Fitting a minibinder to a sliding clamp

A glutamine sits on a loop of the sliding clamp, offering both its side chain and its backbone for hydrogen bonds beside a patch of small, nonpolar residues. This site is the target of a 66-residue minibinder. All complexes here are models, and every binding outcome is a prediction drawn from them.

Target sequence: MKFSKQTIDILKNFSQINPSIMLTKGSFIMTKTINSVVYAEAEIPDVIDEDVGIYDLNSFLSMLNIVGADAEVTHDLSTGEIIIRGDKMKIVDRSCDPTTIVKPKKRLQMPVADLVFQISASDFEKLIKASRMMKLTDLSVEPINGKLVITAKSKESQSTFSVEVGDYEGDNVFNFDMKIDNMQFINSDYKVEISAQGAAKFSSENGVAYVVVLEATSQFK

Starting binder: MSEEELLEIIEKYNFNEDREYVFKFKLDDDIELLIPPEIAWDLTQEELEKLVELYYKKKKEKEKEK

Predicted complex (target, then binder):
Amino acid sequence: MKFSKQTIDILKNFSQINPSIMLTKGSFIMTKTINSVVYAEAEIPDVIDEDVGIYDLNSFLSMLNIVGADAEVTHDLSTGEIIIRGDKMKIVDRSCDPTTIVKPKKRLQMPVADLVFQISASDFEKLIKASRMMKLTDLSVEPINGKLVITAKSKESQSTFSVEVGDYEGDNVFNFDMKIDNMQFINSDYKVEISAQGAAKFSSENGVAYVVVLEATSQFK
Amino acid sequence: MSEEELLEIIEKYNFNEDREYVFKFKLDDDIELLIPPEIAWDLTQEELEKLVELYYKKKKEKEKEK
Repeated sequence: MKFSKQTIDILKNFSQINPSIMLTKGSFIMTKTINSVVYAEAEIPDVIDEDVGIYDLNSFLSMLNIVGADAEVTHDLSTGEIIIRGDKMKIVDRSCDPTTIVKPKKRLQMPVADLVFQISASDFEKLIKASRMMKLTDLSVEPINGKLVITAKSKESQSTFSVEVGDYEGDNVFNFDMKIDNMQFINSDYKVEISAQGAAKFSSENGVAYVVVLEATSQFK
Repeated sequence: MSEEELLEIIEKYNFNEDREYVFKFKLDDDIELLIPPEIAWDLTQEELEKLVELYYKKKKEKEKEK
């Protein structure tokens, strides 16, 4: 199997969610945090030709970088070895026992959404950057005066940052609260689907999606 | 997932805990169960509904024994 730049960039992002990953045959990858509050998935342009457990994903990605863009990866089932081969270079490492890796058991199924909206890559990037600069820790999604508003806030600060993301013409009263630290997403336009059961899904047209568990302070009437 | 497997989950995990992150599953306006994220993701909506029903059925049976 070979990994394109796009797939490597997705795997780098997923390593921030879980330092290990289980890769399965096909063109679909997924991971989750050890505490199960963030799930991530992606359709990739490359084909995984053999199941492989990777204990230290950052180390594996560093090995791919050393060998270079033409690296050929093989999981030798007879030896349990991961072989990364270039023109004049060969790295041999060990695969990880899949049973020791925290991983999703199956592709996540979202509950029926109570709220659906879009956020642009530009607005999302500004929201995250402003929140980091202002040391804001939480996002709250609320209807305010017929608008759907995302407010970054912290209980330790009087400062807030808000973005209007659309109109809200529904009759529901809600606050969907999320931790900003759970949102280490690839920058993109996102469709956002929120269920009052406690999940928010962020889907990109480039095949990457994230689901975060809402904070228990979230309410929906 | 079988009823026996759901009952094992009820015995193994703690529900209605004061946690930062929980799933909230309502049977009706008066009945809600706070479910740990580590199990909620692995269950279908039908399995979650049955889990909540079994949880409160078992709780009601324990109250009768007292």

That glutamine is the clamp's Gln197. The binder's first strand runs against it, while binder Trp41 rests on the clamp's Leu108, Ala199, Val211 and Val213. Each candidate edits the reference, meaning the best binder so far.

Problem: What do Y21V, in a binder loop, and K24V, in the first strand, do together?

Solution: Predicted affinity falls sharply. In the reference, binder Tyr21 lies against the clamp's Val37, Lys179, Val213 and Glu215 and hydrogen-bonds to Asn182, while binder Lys24 bonds to the backbone of the clamp's Gln197, Ala216 and Ser218. Short valines probably cannot cover that ground, though the candidate has no reliable pose to inspect.

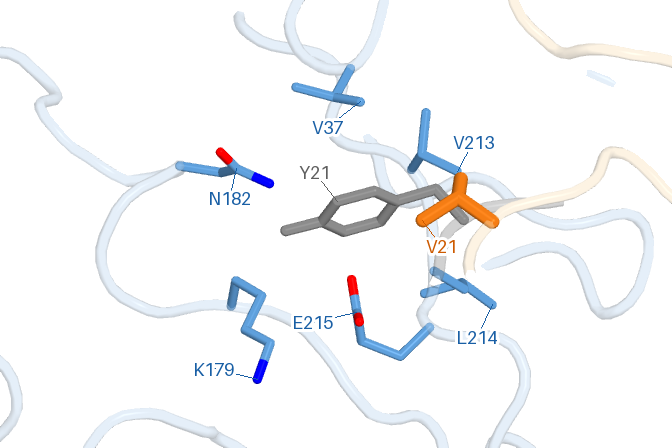
Y21V near the clamp's Val37, Asn182 and Val213, with the old side chain gray, the new one orange and target residues blue. Only one of the repeated predictions is pictured each time, with dashes for its possible hydrogen bonds; the text counts only contacts that most of the models share.

Problem: How about F23Y in the strand, with Q45N in the third helix?

Solution: Predicted affinity rises, and this becomes the reference. The ring at binder position 23 shifts from the clamp's Pro111, Gln197 and Gly198 to Gly198, Ala199 and Val213. Binder Asn45 gives up the glutamine's contacts with Pro111 and Gln197, instead hydrogen-bonding to the clamp's Gln109 and the backbone of Met110. The shorter amide may suit that loop, but either edit could be responsible.

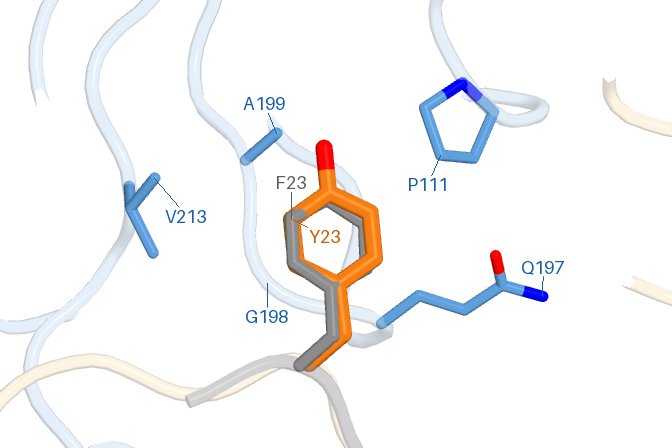
F23Y beside the clamp's Gln197, Gly198 and Ala199.

Problem: What follows from K24R in the strand and N45F in the third helix?

Solution: Predicted affinity drops steeply. Binder Arg24 keeps the backbone bonds to the clamp's Gln197 and Ala216 but loses the one to Ser218. Binder Phe45 only grazes the target, and the bonds to Gln109 and Met110 disappear. Trading an amide for a nonpolar ring is a plausible cause.

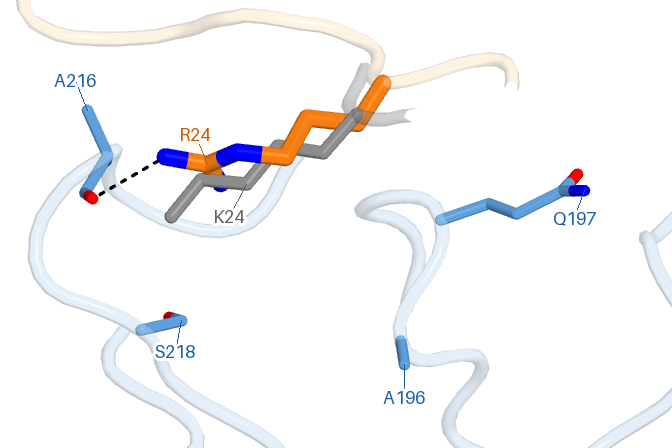
K24R near the clamp's Gln197, Ala216 and Ser218.

Problem: Where does Y21E lead when paired with W41F in the second helix?

Solution: To much lower predicted affinity. Binder Glu21 retains most of the tyrosine's partners, including the clamp's Asn182. Binder Phe41 reaches the clamp's Ala199 and Val211 but leaves Lys32, Ser36, Val37 and Val38. The smaller ring may cover too little of this surface, although the new charge at 21 could also matter.

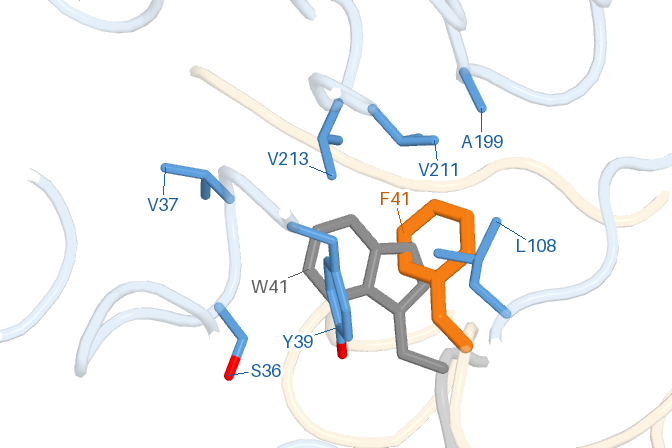
W41F among the clamp's Tyr39, Leu108 and Val213.

Problem: What happens with Y21A in the loop and D42S in the second helix?

Solution: Predicted affinity falls a long way. Of the tyrosine's partners, binder Ala21 keeps only the clamp's Val213. Binder Ser42 makes a backbone hydrogen bond with the clamp's Lys106 but cannot replace the aspartate's salt bridge to Lys105. Lost packing and lost charge pairing may both count.

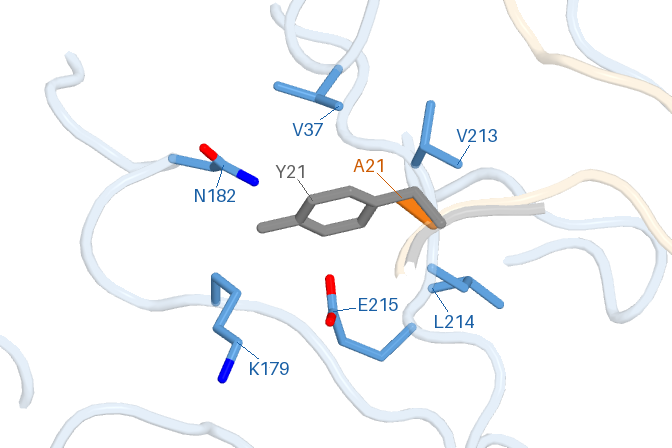
Y21A near the clamp's Val37 and Val213.

Problem: How does the strand respond to Y23T and F25H?

Solution: Predicted affinity falls, though less severely. Binder Thr23 merely brushes the clamp's Gln197, abandoning Gly198, Ala199 and Val213. Binder His25 leans on Gln197 as the phenylalanine does, so the missing ring at 23 is the likelier explanation.

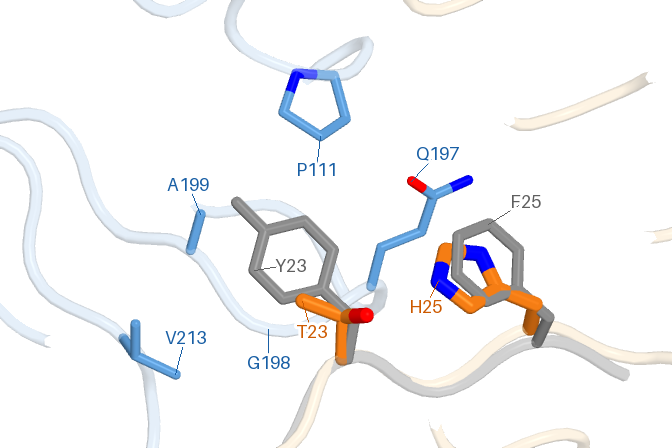
Y23T and F25H by the clamp's Gln197, Gly198 and Ala199.

Problem: What about Y23L, together with E38M in the second helix?

Solution: The fall in predicted affinity is large. No dependable pose emerges, so new contacts cannot be read. Binder Glu38 hardly meets the clamp's Asn35 and Ser36 in the reference, which casts suspicion on position 23: leucine may fit the Gly198 and Ala199 patch less well than a flat ring.

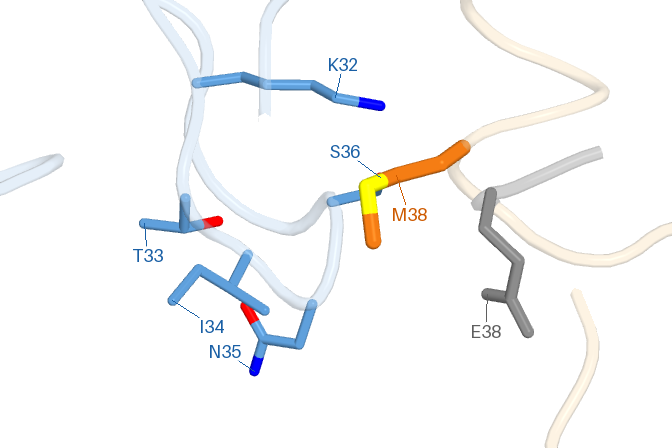
E38M, laid onto the reference pose, near the clamp's Asn35 and Ser36.

Problem: What is the effect of Y21W in the loop with F25L in the strand?

Solution: Predicted affinity tumbles, and the binder's placement is uncertain. Tryptophan may not fit where binder Tyr21 meets the clamp's Val37 and Asn182, or leucine may be a poor substitute for binder Phe25 against the clamp's Gln197.

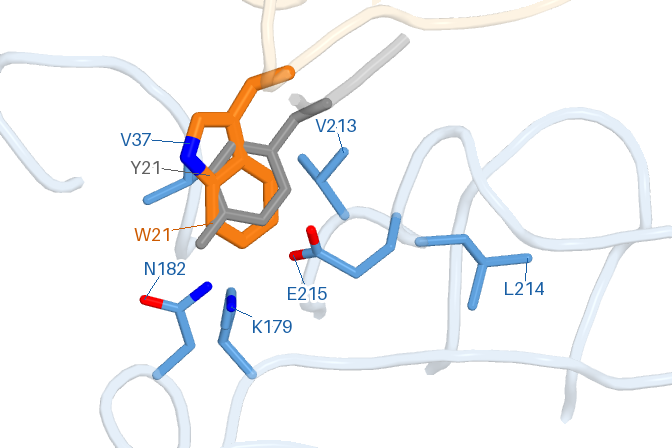
Y21W near the clamp's Val37, Lys179 and Asn182.

Problem: What do P37T and E38Y, neighbors in the second helix, bring?

Solution: A rise in predicted affinity, so both edits join the reference. Binder Thr37 keeps the proline's packing on the clamp's Ser36 and Val213 and adds a hydrogen bond to the Ser36 backbone, which proline cannot donate. Binder Tyr38, like the glutamate, scarcely reaches the target.

Elsewhere, binder Tyr23 picks up the clamp's Pro111 and Gln197. Binder Glu20 loses its bonds to the clamp's Lys179 and Ala216, but also escapes the like charge of Glu215. The threonine's bond is an appealing explanation, though it is not isolated.

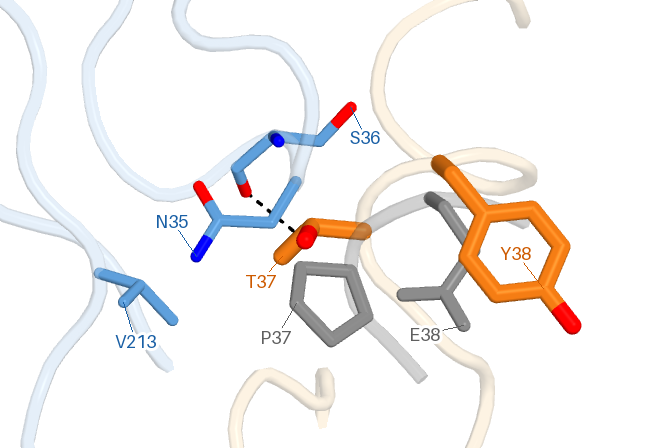
P37T and E38Y beside the clamp's Asn35, Ser36 and Val213.

Problem: How do the helix edits T37L and N45S fare?

Solution: Predicted affinity sinks far below the reference. The model offers no trustworthy pose. Leucine lacks the hydroxyl that binder Thr37 can offer the clamp's Ser36, and serine may be too short to stand in for binder Asn45 at the clamp's Met110.

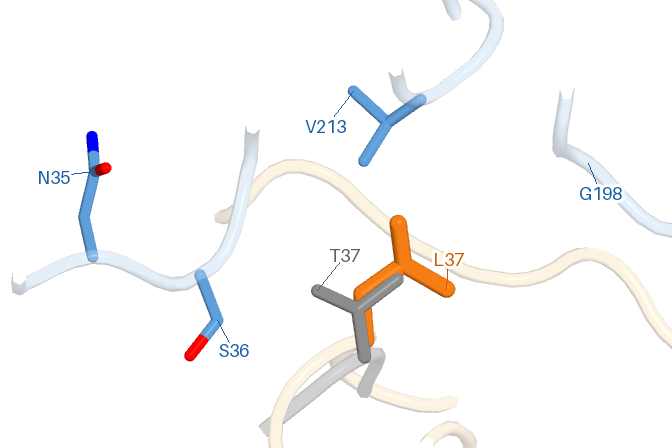
T37L near the clamp's Ser36 and Val213.

Problem: What comes of R19M in the loop, with T37I in the second helix?

Solution: Again predicted affinity falls heavily, with no settled pose. Binder Arg19 only skims the clamp's Ala216 in the reference, making position 37 the stronger suspect. Isoleucine branches like threonine but is larger and nonpolar, perhaps too bulky for the spot beside the clamp's Ser36.

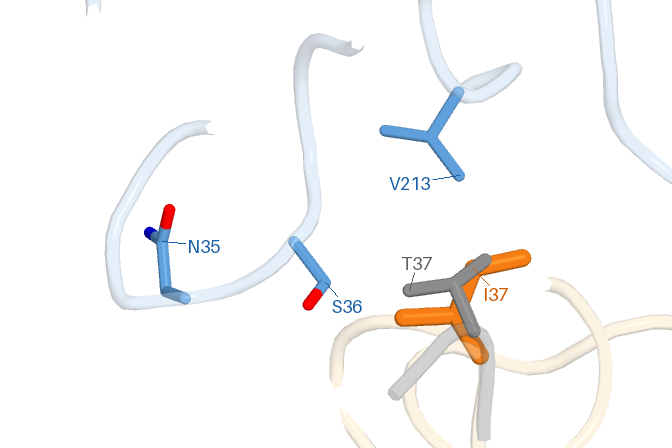
T37I near the clamp's Asn35, Ser36 and Val213.

Problem: What do Y21G in the loop and E47M in the third helix change?

Solution: Predicted affinity declines greatly. Binder Gly21 has no side chain to rest on the clamp's Val37, and neutral Met47 forfeits the glutamate's salt bridge with the clamp's Lys106. Binder Thr37 also loses its packing, suggesting a broader loosening.

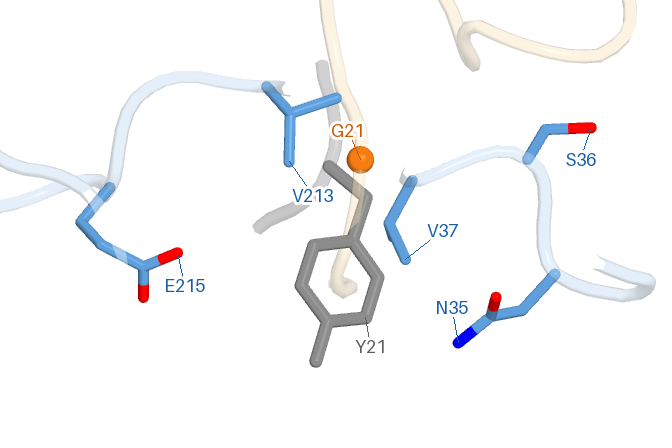
Y21G near the clamp's Ser36, Val37 and Val213.

Problem: What if Y23F and Y38E restore the starting residues at those positions?

Solution: Predicted affinity is far lower. Binder Phe23 keeps the tyrosine's contacts with the clamp's Pro111, Gln197, Gly198 and Ala199, and position 38 stays marginal. Binder Thr37 loses packing on the clamp's Ser36, and binder Asp42 its bond to the Lys105 backbone, but the contacts hardly explain so large a drop.

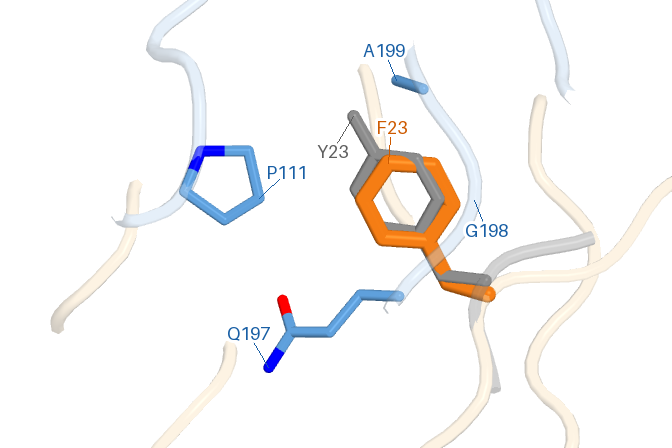
Y23F against the clamp's Pro111, Gln197, Gly198 and Ala199.

Problem: And Y23F combined with N45K in the third helix?

Solution: Predicted affinity falls markedly. Binder Phe23 slips off the clamp's Gln197. Binder Lys45 keeps the backbone bond to the clamp's Gln109 but loses the packing there and the bond to Met110. The tyrosine's hydroxyl may matter, yet the lost asparagine could equally account for this result.

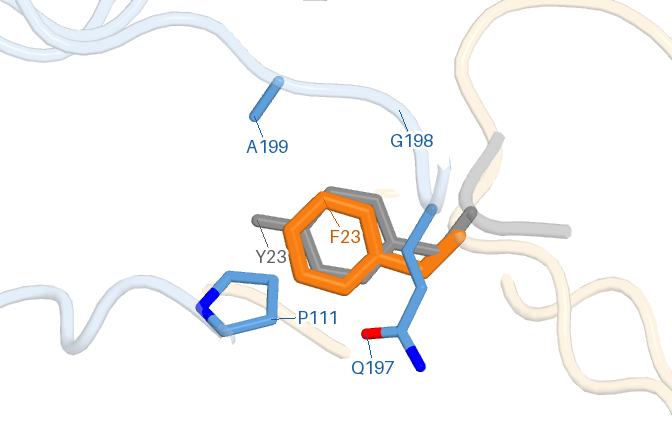
Y23F near the clamp's Pro111, Gly198 and Ala199.

Problem: What results from Y23N and F25Y in the strand?

Solution: Predicted affinity drops a great deal. Binder Tyr25 still rests on the clamp's Gln197, but Asn23 makes only glancing contact there and leaves Pro111, Gly198 and Ala199. Binder Lys24 also loses its bond to the clamp's Ala216. As with threonine, a small polar residue seems unable to do the ring's job.

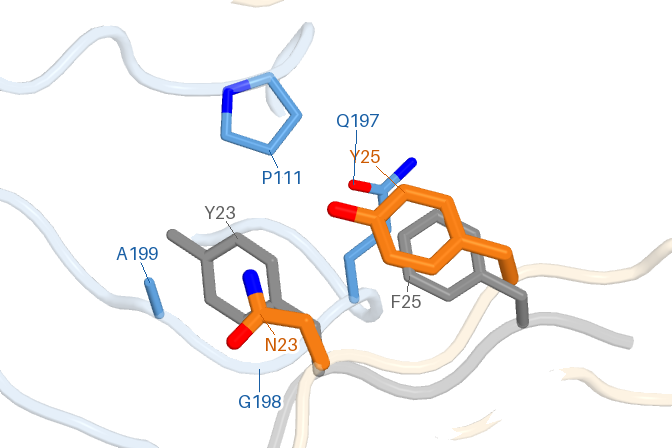
Y23N and F25Y by the clamp's Pro111, Gln197 and Gly198.

The best design carries F23Y, Q45N, P37T and E38Y. Its predicted affinity is far above that of the starting binder, and its interface is modeled with confidence.

Final binder: MSEEELLEIIEKYNFNEDREYVYKFKLDDDIELLIPTYIAWDLTNEELEKLVELYYKKKKEKEKEK

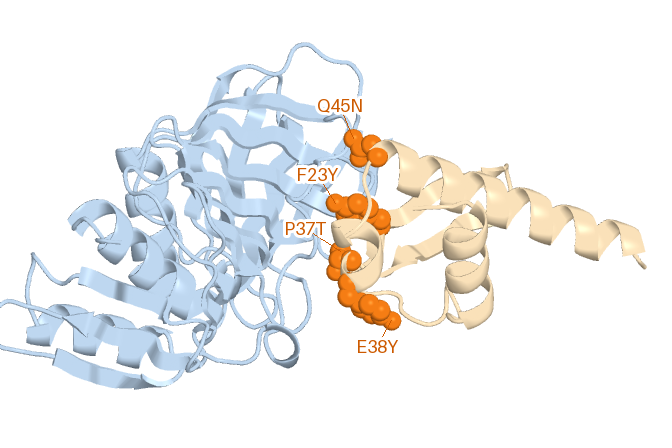
The final complex, with the target pale blue, the binder pale orange and side chains that differ from the start as orange spheres.

The predictions favor aromatic side chains on this clamp's nonpolar surfaces: binder Tyr23 over Pro111 and Gln197 through Ala199, binder Trp41 across Ser36 through Tyr39, Leu108 and Val213, and binder Tyr21 on Val37. They also favor compact polar residues facing exposed backbone, with binder Thr37 at the clamp's Ser36 and binder Asn45 at its Gln109 and Met110. Binder Lys24 and Phe25 hold the strand against Gln197, while the acidic binder residues Asp42 and Glu47 meet the clamp's Lys105 and Lys106. Binder Tyr38 accompanies a gain despite little direct contact.

Edits come in pairs throughout, so each preference is an inference. On that footing, the models argue against replacing the binder's tyrosines at 21 and 23, shrinking its tryptophan, putting large nonpolar side chains at 37 or 45, or neutralizing the acids that face the clamp's lysines.